# Nanobody mutations against D-ribose pyranase

Target, D-ribose pyranase from Lachnospiraceae: MKKTGIIHGELAKQIAQIGHQDLFLVCNAGLAIPSTIPVIDLAITAGTPDVKTVLKAMLKEMVVEYYFIPEEFKEGNKDYYASIKALMPEAKEEVNPFIGFKSFTRNVKFAVRTGDMSPYANYILRAGNIL

Starting nanobody, numbered sequentially rather than by an antibody scheme: QVQLVESGGGLVQAGGSLRLSCAASRRSGAIFHMAWFRQAPGKEREFVAKINLLSLKLTYGDSVKGRFTISRDNAEYLVYLQMDSLKPEDTAVYYCAASQGIKVSVSNLGDFYWGQGTQVTVSS

Predicted complex (target, then binder):
């Protein structure tokens, strides 16, 4: 049993295998994920885990150089958005309309589904380089 | 790392239409931009149209604005160039281009991967 960090076996595997500039998705409970994308479903109940909790755990083990969010999230949930931004202050941000964001999810290596009930609380993230 | 295959070129009379297709494939990383350029004999490669695949923003060269339309299909990395009201001046080899950069400049040809091109000939 791992002492610390991500103890979910498949999530730990995906974090270890992701390369520089690869994309991954951390999304709310309701986002439709393309059937070609491997999904790690962490949702337990409504609200649990939320996107912030999952991102906080993942960011202890990986570098994120960019994140992409729906403009509807940034504009519609400013306090939650700001709290998540604080987890990765050096990452660059791209804000796009949800329709383009949703279409682009087909390009991620894997997705993490949360129980987060917040509308549009969906993050596409680009793995950074620690070298 | 990105492979591009164009199709749909050919011979058409002035005032006519053509539709070009480009399919991109890649080993790793996402493609953020796909574009069309063209090159007439003895001229420099000229920007025609670009789509940002994340924002869906469309950009056109001045000489084709209002006559050409770039679009994408539901398939991953498949784009089209609809060319209407064609003129003899549109005669060129048309190249599909793609970038894995989030930001690109259409004046920096080194930002792009390139297809082999498809010939479009517009007769008067």
């Amino acid at each position: 049993m791992k002492k610390t960090g991500i103890i979910h076996g498949e999530l730990a595997k995906q974090i270890a295998q992701i390369g520089h500039q690869d994309l991954f998705l951390v999304c709310n409970a309701g986002l439709a994920i393309p059937s070609t994308i491997p999904v790690i479903d962490l949702a337990i109940t409504a609200g649990t885990p939320d996107v912030k909790t999952v991102l906080k755990a993942m960011l202890k083990e990986m570098v994120v150089e960019y994140y992409f969010i729906p403009e509807e999230f940034k504009e519609g949930n400013k306090d939650y958005y700001a709290s998540i931004k604080a987890l990765m202050p050096e990452a660059k941000e791209e804000v796009n309309p949800f329709i383009g964001f949703k279409s682009f999810t087909r390009n991620v290596k894997f997705a993490v589904r949360t129980g987060d009930m917040s509308p549009y609380a969906n993050y596409i993230l680009r793995a950074g380089n620690i070298l | 790392q990105v492979q591009l295959v164009e199709s749909g070129g050919g011979l058409v009379q002035a005032g006519g239409s053509l539709r070009l297709s480009c399919a991109a494939s890649r080993r790793s990383g996402a493609i953020f931009h796909m574009a069309w350029f063209r090159q007439a004999p003895g001229k420099e490669r000229e920007f025609v149209a670009k789509i940002n695949l994340l924002s869906l923003k469309l950009t056109y060269g001045d000489s084709v604005k209002g006559r050409f339309t770039i679009s994408r299909d539901n398939a991953e990395y498949l784009v089209y160039l609809q060319m209407d009201s064609l003129k003899p001046e549109d005669t060129a080899v048309y190249y599909c281009a793609a970038s894995q950069g989030i930001k690109v400049s259409v004046s920096n040809l080194g930002d792009f991967y390139w297809g082999q091109g498809t010939q479009v000939t517009v007769s008067s």

All structures and binding changes here are computed predictions, with nothing measured in the lab.

## Step 1: L56N

The binder's L56, in CDR2, rests against target G100. What happens if it becomes asparagine?

Result: The mutation is expected to hurt, and the starting design remains the reference. The variant cannot be placed reliably on the target, so its contacts are unknown. A polar amide may cover the exposed backbone at G100 less well than leucine does.

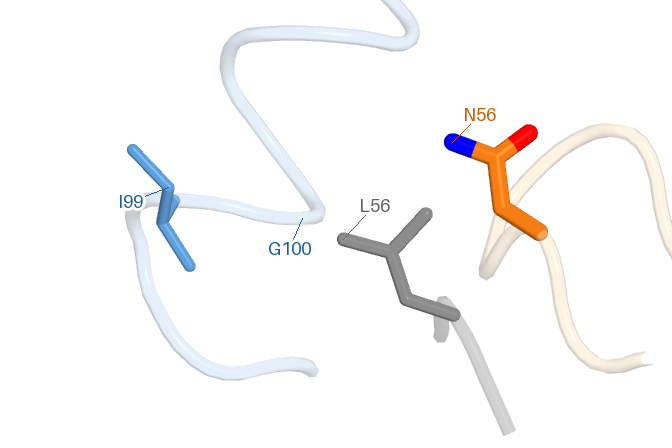
L56N near target I99 and G100, with the old side chain gray, the new one orange and target residues blue. Dashes in these pictures mark polar contacts in a single prediction; some don't hold up in repeat predictions, and the text doesn't count them.

## Step 2: L53E

In CDR2, L53 lies against target F104. How does glutamate fare here?

Result: It is expected to help, and L53E enters the reference. E53 keeps the F104 contact and forms a salt bridge with target R106. The binder's R26 also gains a hydrogen bond to target N107, which binder A30 now touches. The charge pairing may contribute, though these other gains could matter too.

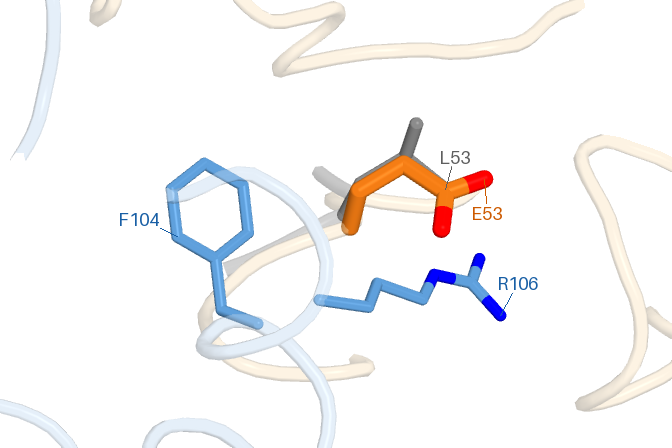
L53E with target F104 and R106.

## Step 3: I102L

I102 in CDR3 sits against the target's Y66 and F68 rings. Can its isomer leucine stand in?

Result: This swap is expected to hurt and is dropped. L102 touches both rings, so the contacts do not explain the difference. Isoleucine's branch close to the backbone may fit the site better.

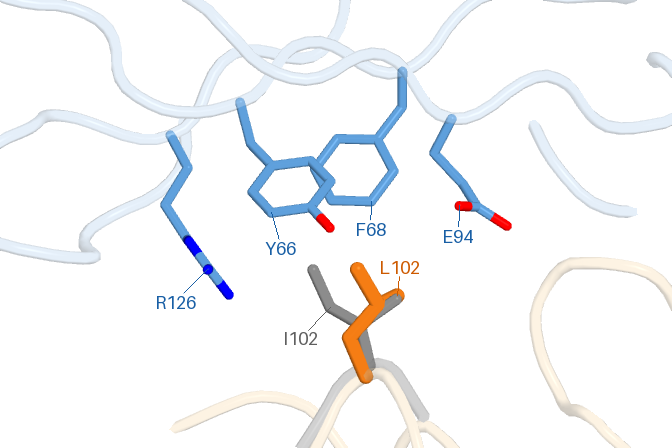
I102L with target Y66, F68, E94 and R126.

## Step 4: L54I

CDR2's L54 nestles among target F68, N96 and F104. What does isoleucine do in its place?

Result: L54I is expected to help and joins the reference. I54 has the same three partners. Any gain probably comes from a subtly better fit against the two aromatic rings.

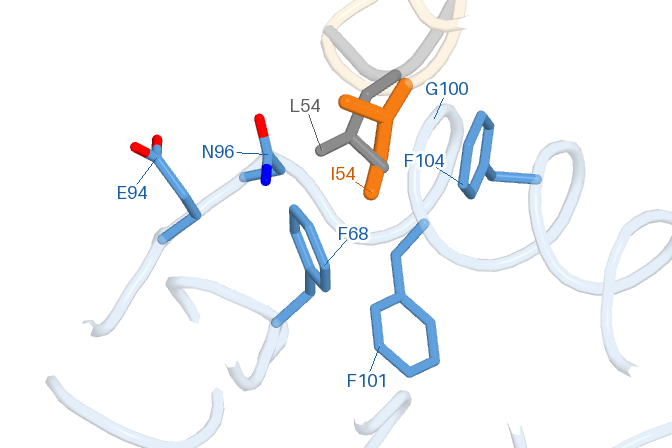
L54I with target F68, E94, N96, G100, F101 and F104.

## Step 5: S55D

S55 in CDR2 only grazes target N96 and P97. How is aspartate received?

Result: The change is expected to hurt, so serine stays. D55 makes the same marginal contacts. Its charge finds no partner, and it may disturb the loop that presents binder I54 and L56.

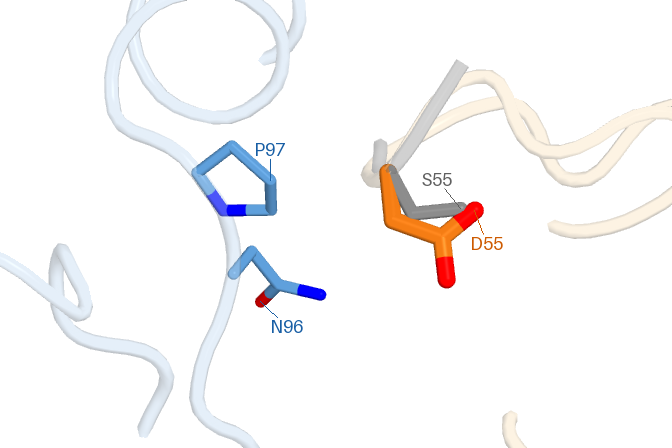
S55D with target N96 and P97.

## Step 6: I102A

In the current reference, CDR3's I102 reaches target Y66, F68, E94 and R126. What if it shrinks to alanine?

Result: Trimming it is expected to hurt, and the reference stands. A102 still meets Y66 and F68 but loses E94 and R126. A lone methyl group probably fills too little of the space.

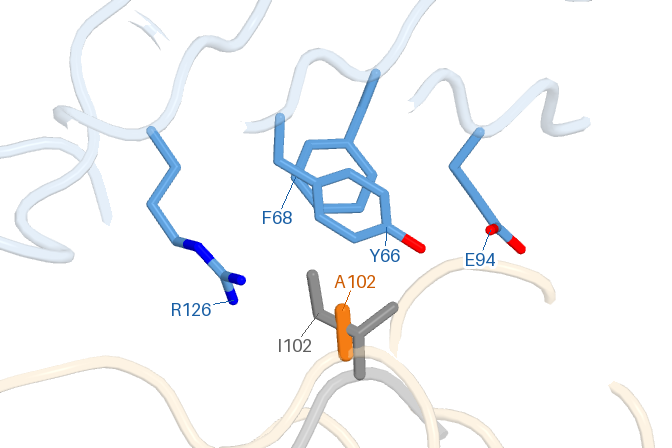
I102A with target Y66, F68, E94 and R126.

## Step 7: G29K and I102V

G29 in CDR1 has no lasting target contact, while I102 touches target Y66, F68, E94 and R126. What follows from lysine at 29 with valine at 102?

Result: Together they are expected to help, and both enter the reference. K29 lies along target Q21 and forms a salt bridge with target D22. V102 gives up only R126, and binder N74 gains a hydrogen bond to target S103. Lysine plausibly adds an anchor while valine preserves isoleucine's branching, but neither can be credited separately.

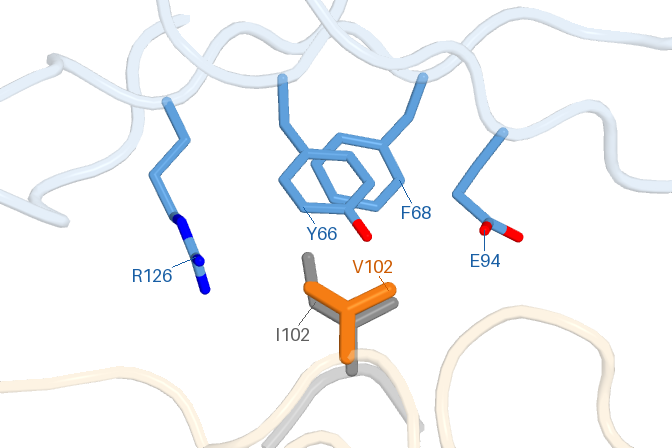
I102V with target Y66, F68, E94 and R126.

## Step 8: Q100T

The binder's Q100, in CDR3, just brushes target R126. Does threonine change anything?

Result: Little difference is expected, and Q100 is retained. T100 brushes R126 too, while binder K29 trades its packing against target Q21 for a hydrogen bond. Position 100 seems too peripheral for this swap to matter.

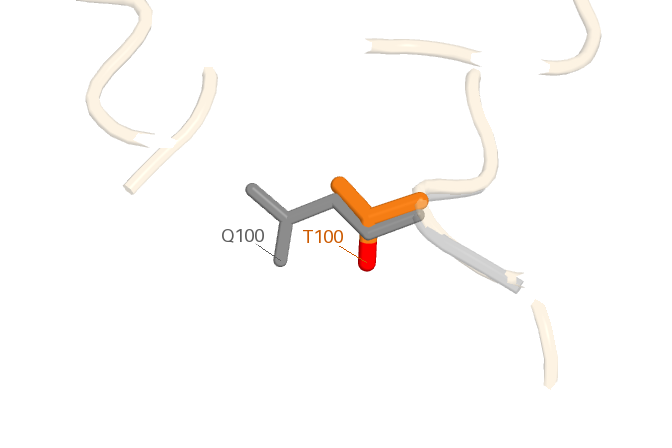
Q100T, with no target residue near enough to draw.

## Step 9: F32I and I54V

CDR1's F32 touches target L23, F68 and F104, and CDR2's I54 touches target F68, N96 and F104. What if both become smaller?

Result: The pair is expected to hurt badly, and neither is kept. I32 loses L23, while V54 retains its partners. Binder K29 stops packing against target Q21, and binder N74 loses its bond to target S103, although binder Q100 gains a backbone hydrogen bond to target R126. Thinner hydrophobic packing is a likely cause, but this step cannot divide the blame.

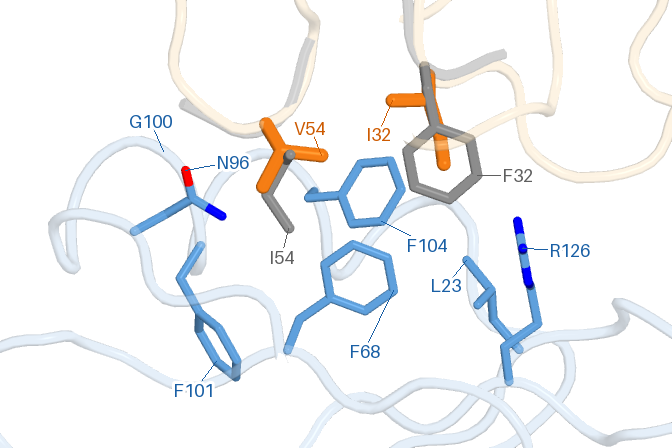
F32I and I54V with target L23, F68, N96, G100, F101, F104 and R126.

## Step 10: G110E

G110 in CDR3 makes no consistent contact with the target. What does glutamate bring?

Result: The expected effect is roughly neutral, so glycine stays. E110 also finds no partner, which probably explains why. The hydrogen bond from binder N74 to target S103 disappears without evident cost.

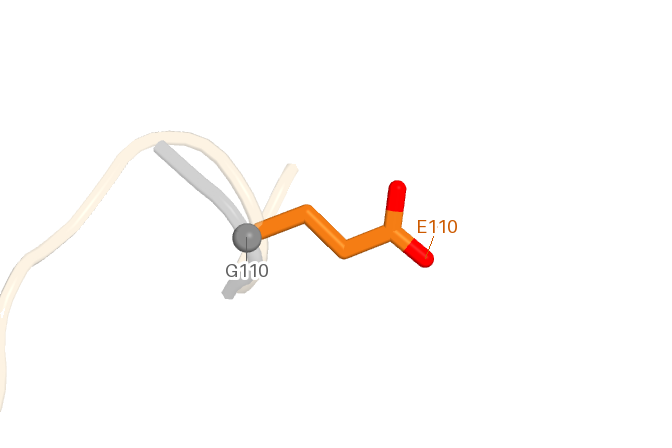
G110E, with no target residue close enough to show.

## Step 11: S55A and V102F

S55 in CDR2 skims target N96 and P97, and V102 in CDR3 meets target Y66, F68 and E94. How do alanine at 55 and phenylalanine at 102 fare together?

Result: They are expected to hurt severely and are discarded. A55 skims the same residues, while F102 keeps Y66 and F68 but exchanges E94 for R126. Binder A30 gains target L23, and binder N74 loses its bond to target S103. The ring may be too bulky, the serine hydroxyl may be missed, or both.

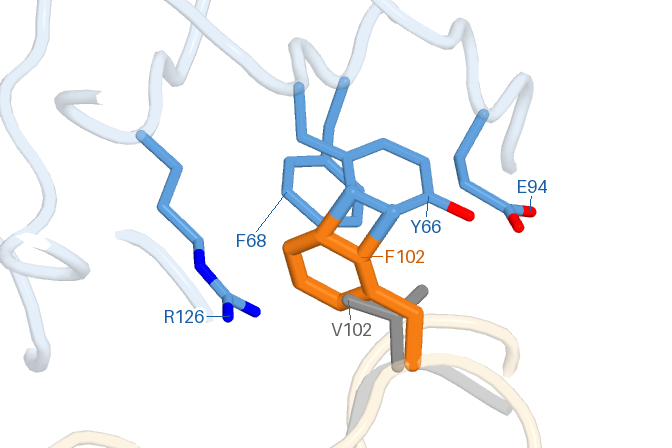
V102F with target Y66, F68, E94 and R126.

## Step 12: F32I

CDR1's F32 spans target L23, F68 and F104. What does isoleucine do here on its own?

Result: Even alone, it is expected to hurt greatly, so F32 stays. Of the three partners, I32 keeps only F104, and a new backbone hydrogen bond from binder Q100 to target R126 does not compensate. A broad, flat ring probably covers this patch better. F32I could thus account for step 9, leaving the effect of I54V unknown.

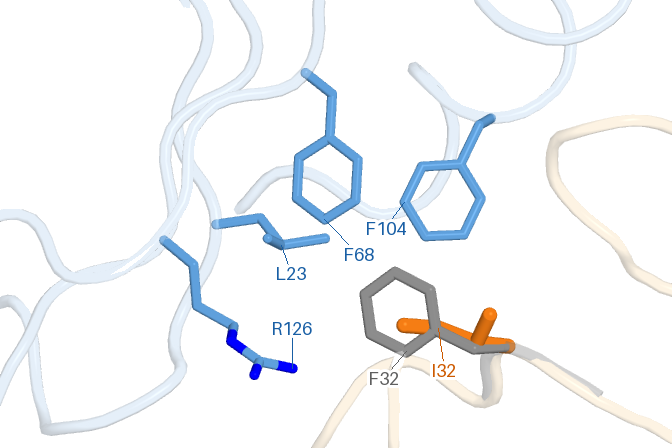
F32I with target L23, F68, F104 and R126.

## Step 13: S105P

S105 in CDR3 has no regular partner on the target. What if proline stiffens the loop here?

Result: No real change is expected, and the reference holds. P105 likewise stays clear of the target. Binder Y77 gains a hydrogen bond to target N107 as binder N74 loses its bond to target S103. The loop apparently tolerates proline.

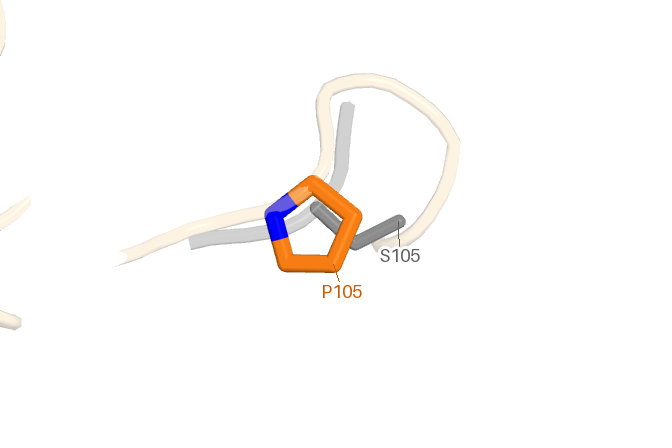
S105P, with no target residue within drawing distance.

## Step 14: E53L

E53 in CDR2 touches target F104 and pairs with target R106. What happens on returning to leucine?

Result: The reversal is expected to make little difference, and E53 remains. L53 keeps F104 but loses the salt bridge, while binder N74 swaps its bond to target S103 for a backbone hydrogen bond to R106. The benefit in step 2 therefore seems to depend on context, perhaps mattering less after the mutations added since.

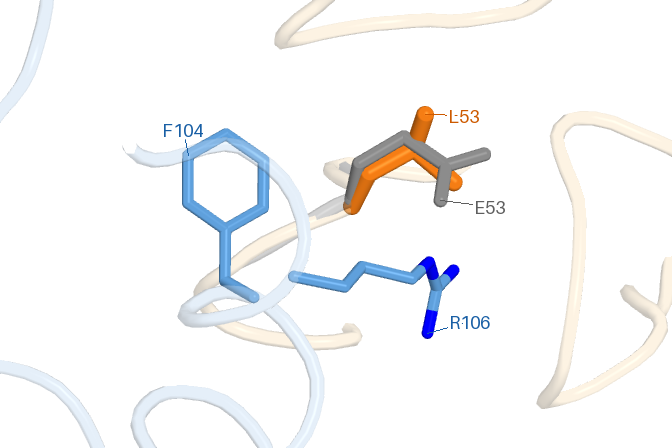
E53L with target F104 and R106.

## Step 15: S55G

CDR2's S55 makes only glancing contact with target N96 and P97. What if its side chain is removed?

Result: Glycine is expected to hurt a great deal and is not adopted. No dependable bound arrangement emerges. Such light contacts hardly explain the loss, so serine may instead help hold CDR2 in shape, which would also fit the aspartate result.

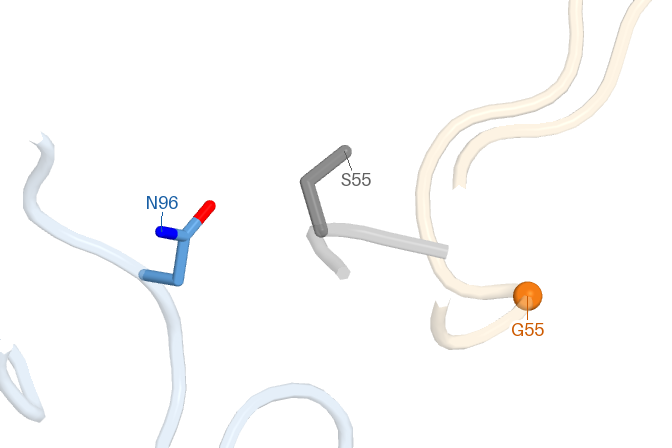
S55G near target N96, with the variant laid onto the earlier design's pose.

## Step 16: K29R and F32I

In CDR1, K29 touches target Q21 and pairs with target D22, while F32 covers target L23, F68 and F104. How does arginine at 29 combine with isoleucine at 32?

Result: This combination is expected to hurt heavily, and the reference is unchanged. R29 holds no stable contact, I32 loses L23, and binder A30 leaves target N107. Backbone hydrogen bonds appear from binder N74 to target R106 and from binder Q100 to target R126. Since F32I is so costly alone, arginine's own effect is unclear.

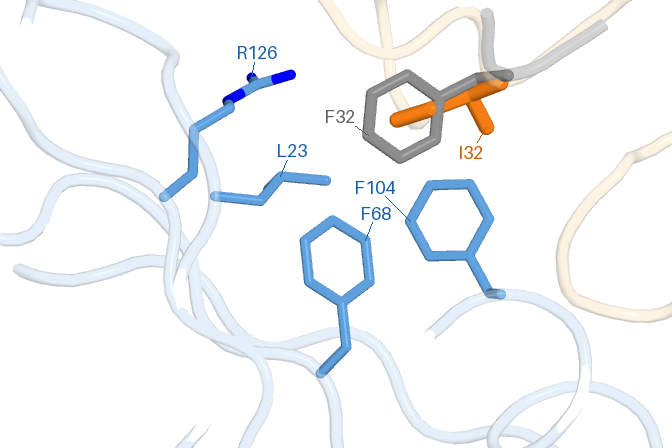
F32I with target L23, F68, F104 and R126.

## Step 17: F32T

What if CDR1's F32, lying across target L23, F68 and F104, becomes threonine?

Result: It is expected to hurt sharply, and phenylalanine is kept. The prediction settles on no trustworthy binding position. Small, polar threonine probably leaves this hydrophobic patch poorly covered.

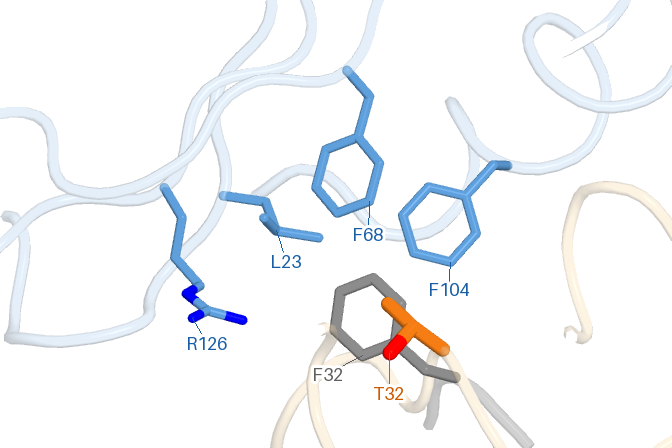
F32T with target L23, F68, F104 and R126.

## What this target wants from a binder

The best design is the reference from step 7, carrying G29K, L53E, L54I and I102V. Its interface is confidently modelled, and it is predicted to bind far better than the starting nanobody.

Final sequence: QVQLVESGGGLVQAGGSLRLSCAASRRSKAIFHMAWFRQAPGKEREFVAKINEISLKLTYGDSVKGRFTISRDNAEYLVYLQMDSLKPEDTAVYYCAASQGVKVSVSNLGDFYWGQGTQVTVSS

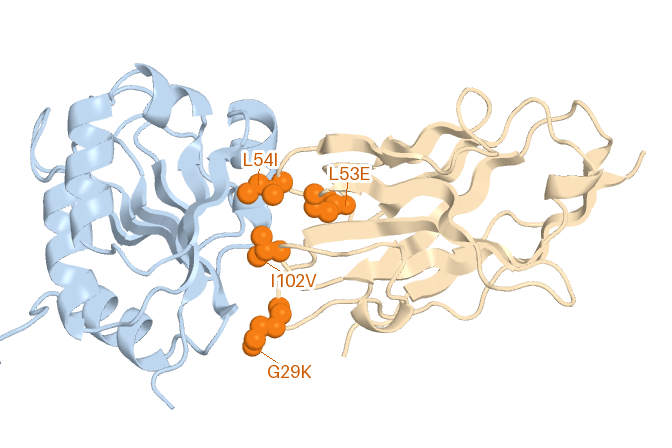
The final complex, with the target pale blue, the binder pale orange and side chains that differ from the start as orange spheres.

The predictions favor a hydrophobic center over target F68 and F104. Binder position 32 does best with phenylalanine, which also reaches target L23, and 54 prefers isoleucine to leucine. Position 102 suits isoleucine or valine against target Y66 and F68. In CDR2, the predictions also favor keeping S55 and having L56 over target G100.

Around this center, the modelled interface pairs opposite charges: binder K29 with target D22, binder E53 with target R106, and binder K103 with target E94. Their individual worth is less certain, since K29 arrived with another mutation, E53 can revert with little effect, and K103 is untested. Framework residues R72 and N74, also untested, hydrogen-bond to target S103.

The predictions argue against smaller, nonaromatic residues at binder position 32, glycine or aspartate at 55, asparagine at 56, and leucine or alanine at 102, where phenylalanine is also suspect. The mutations tried at binder positions 100, 105 and 110, with little or no target contact, offer no expected gain.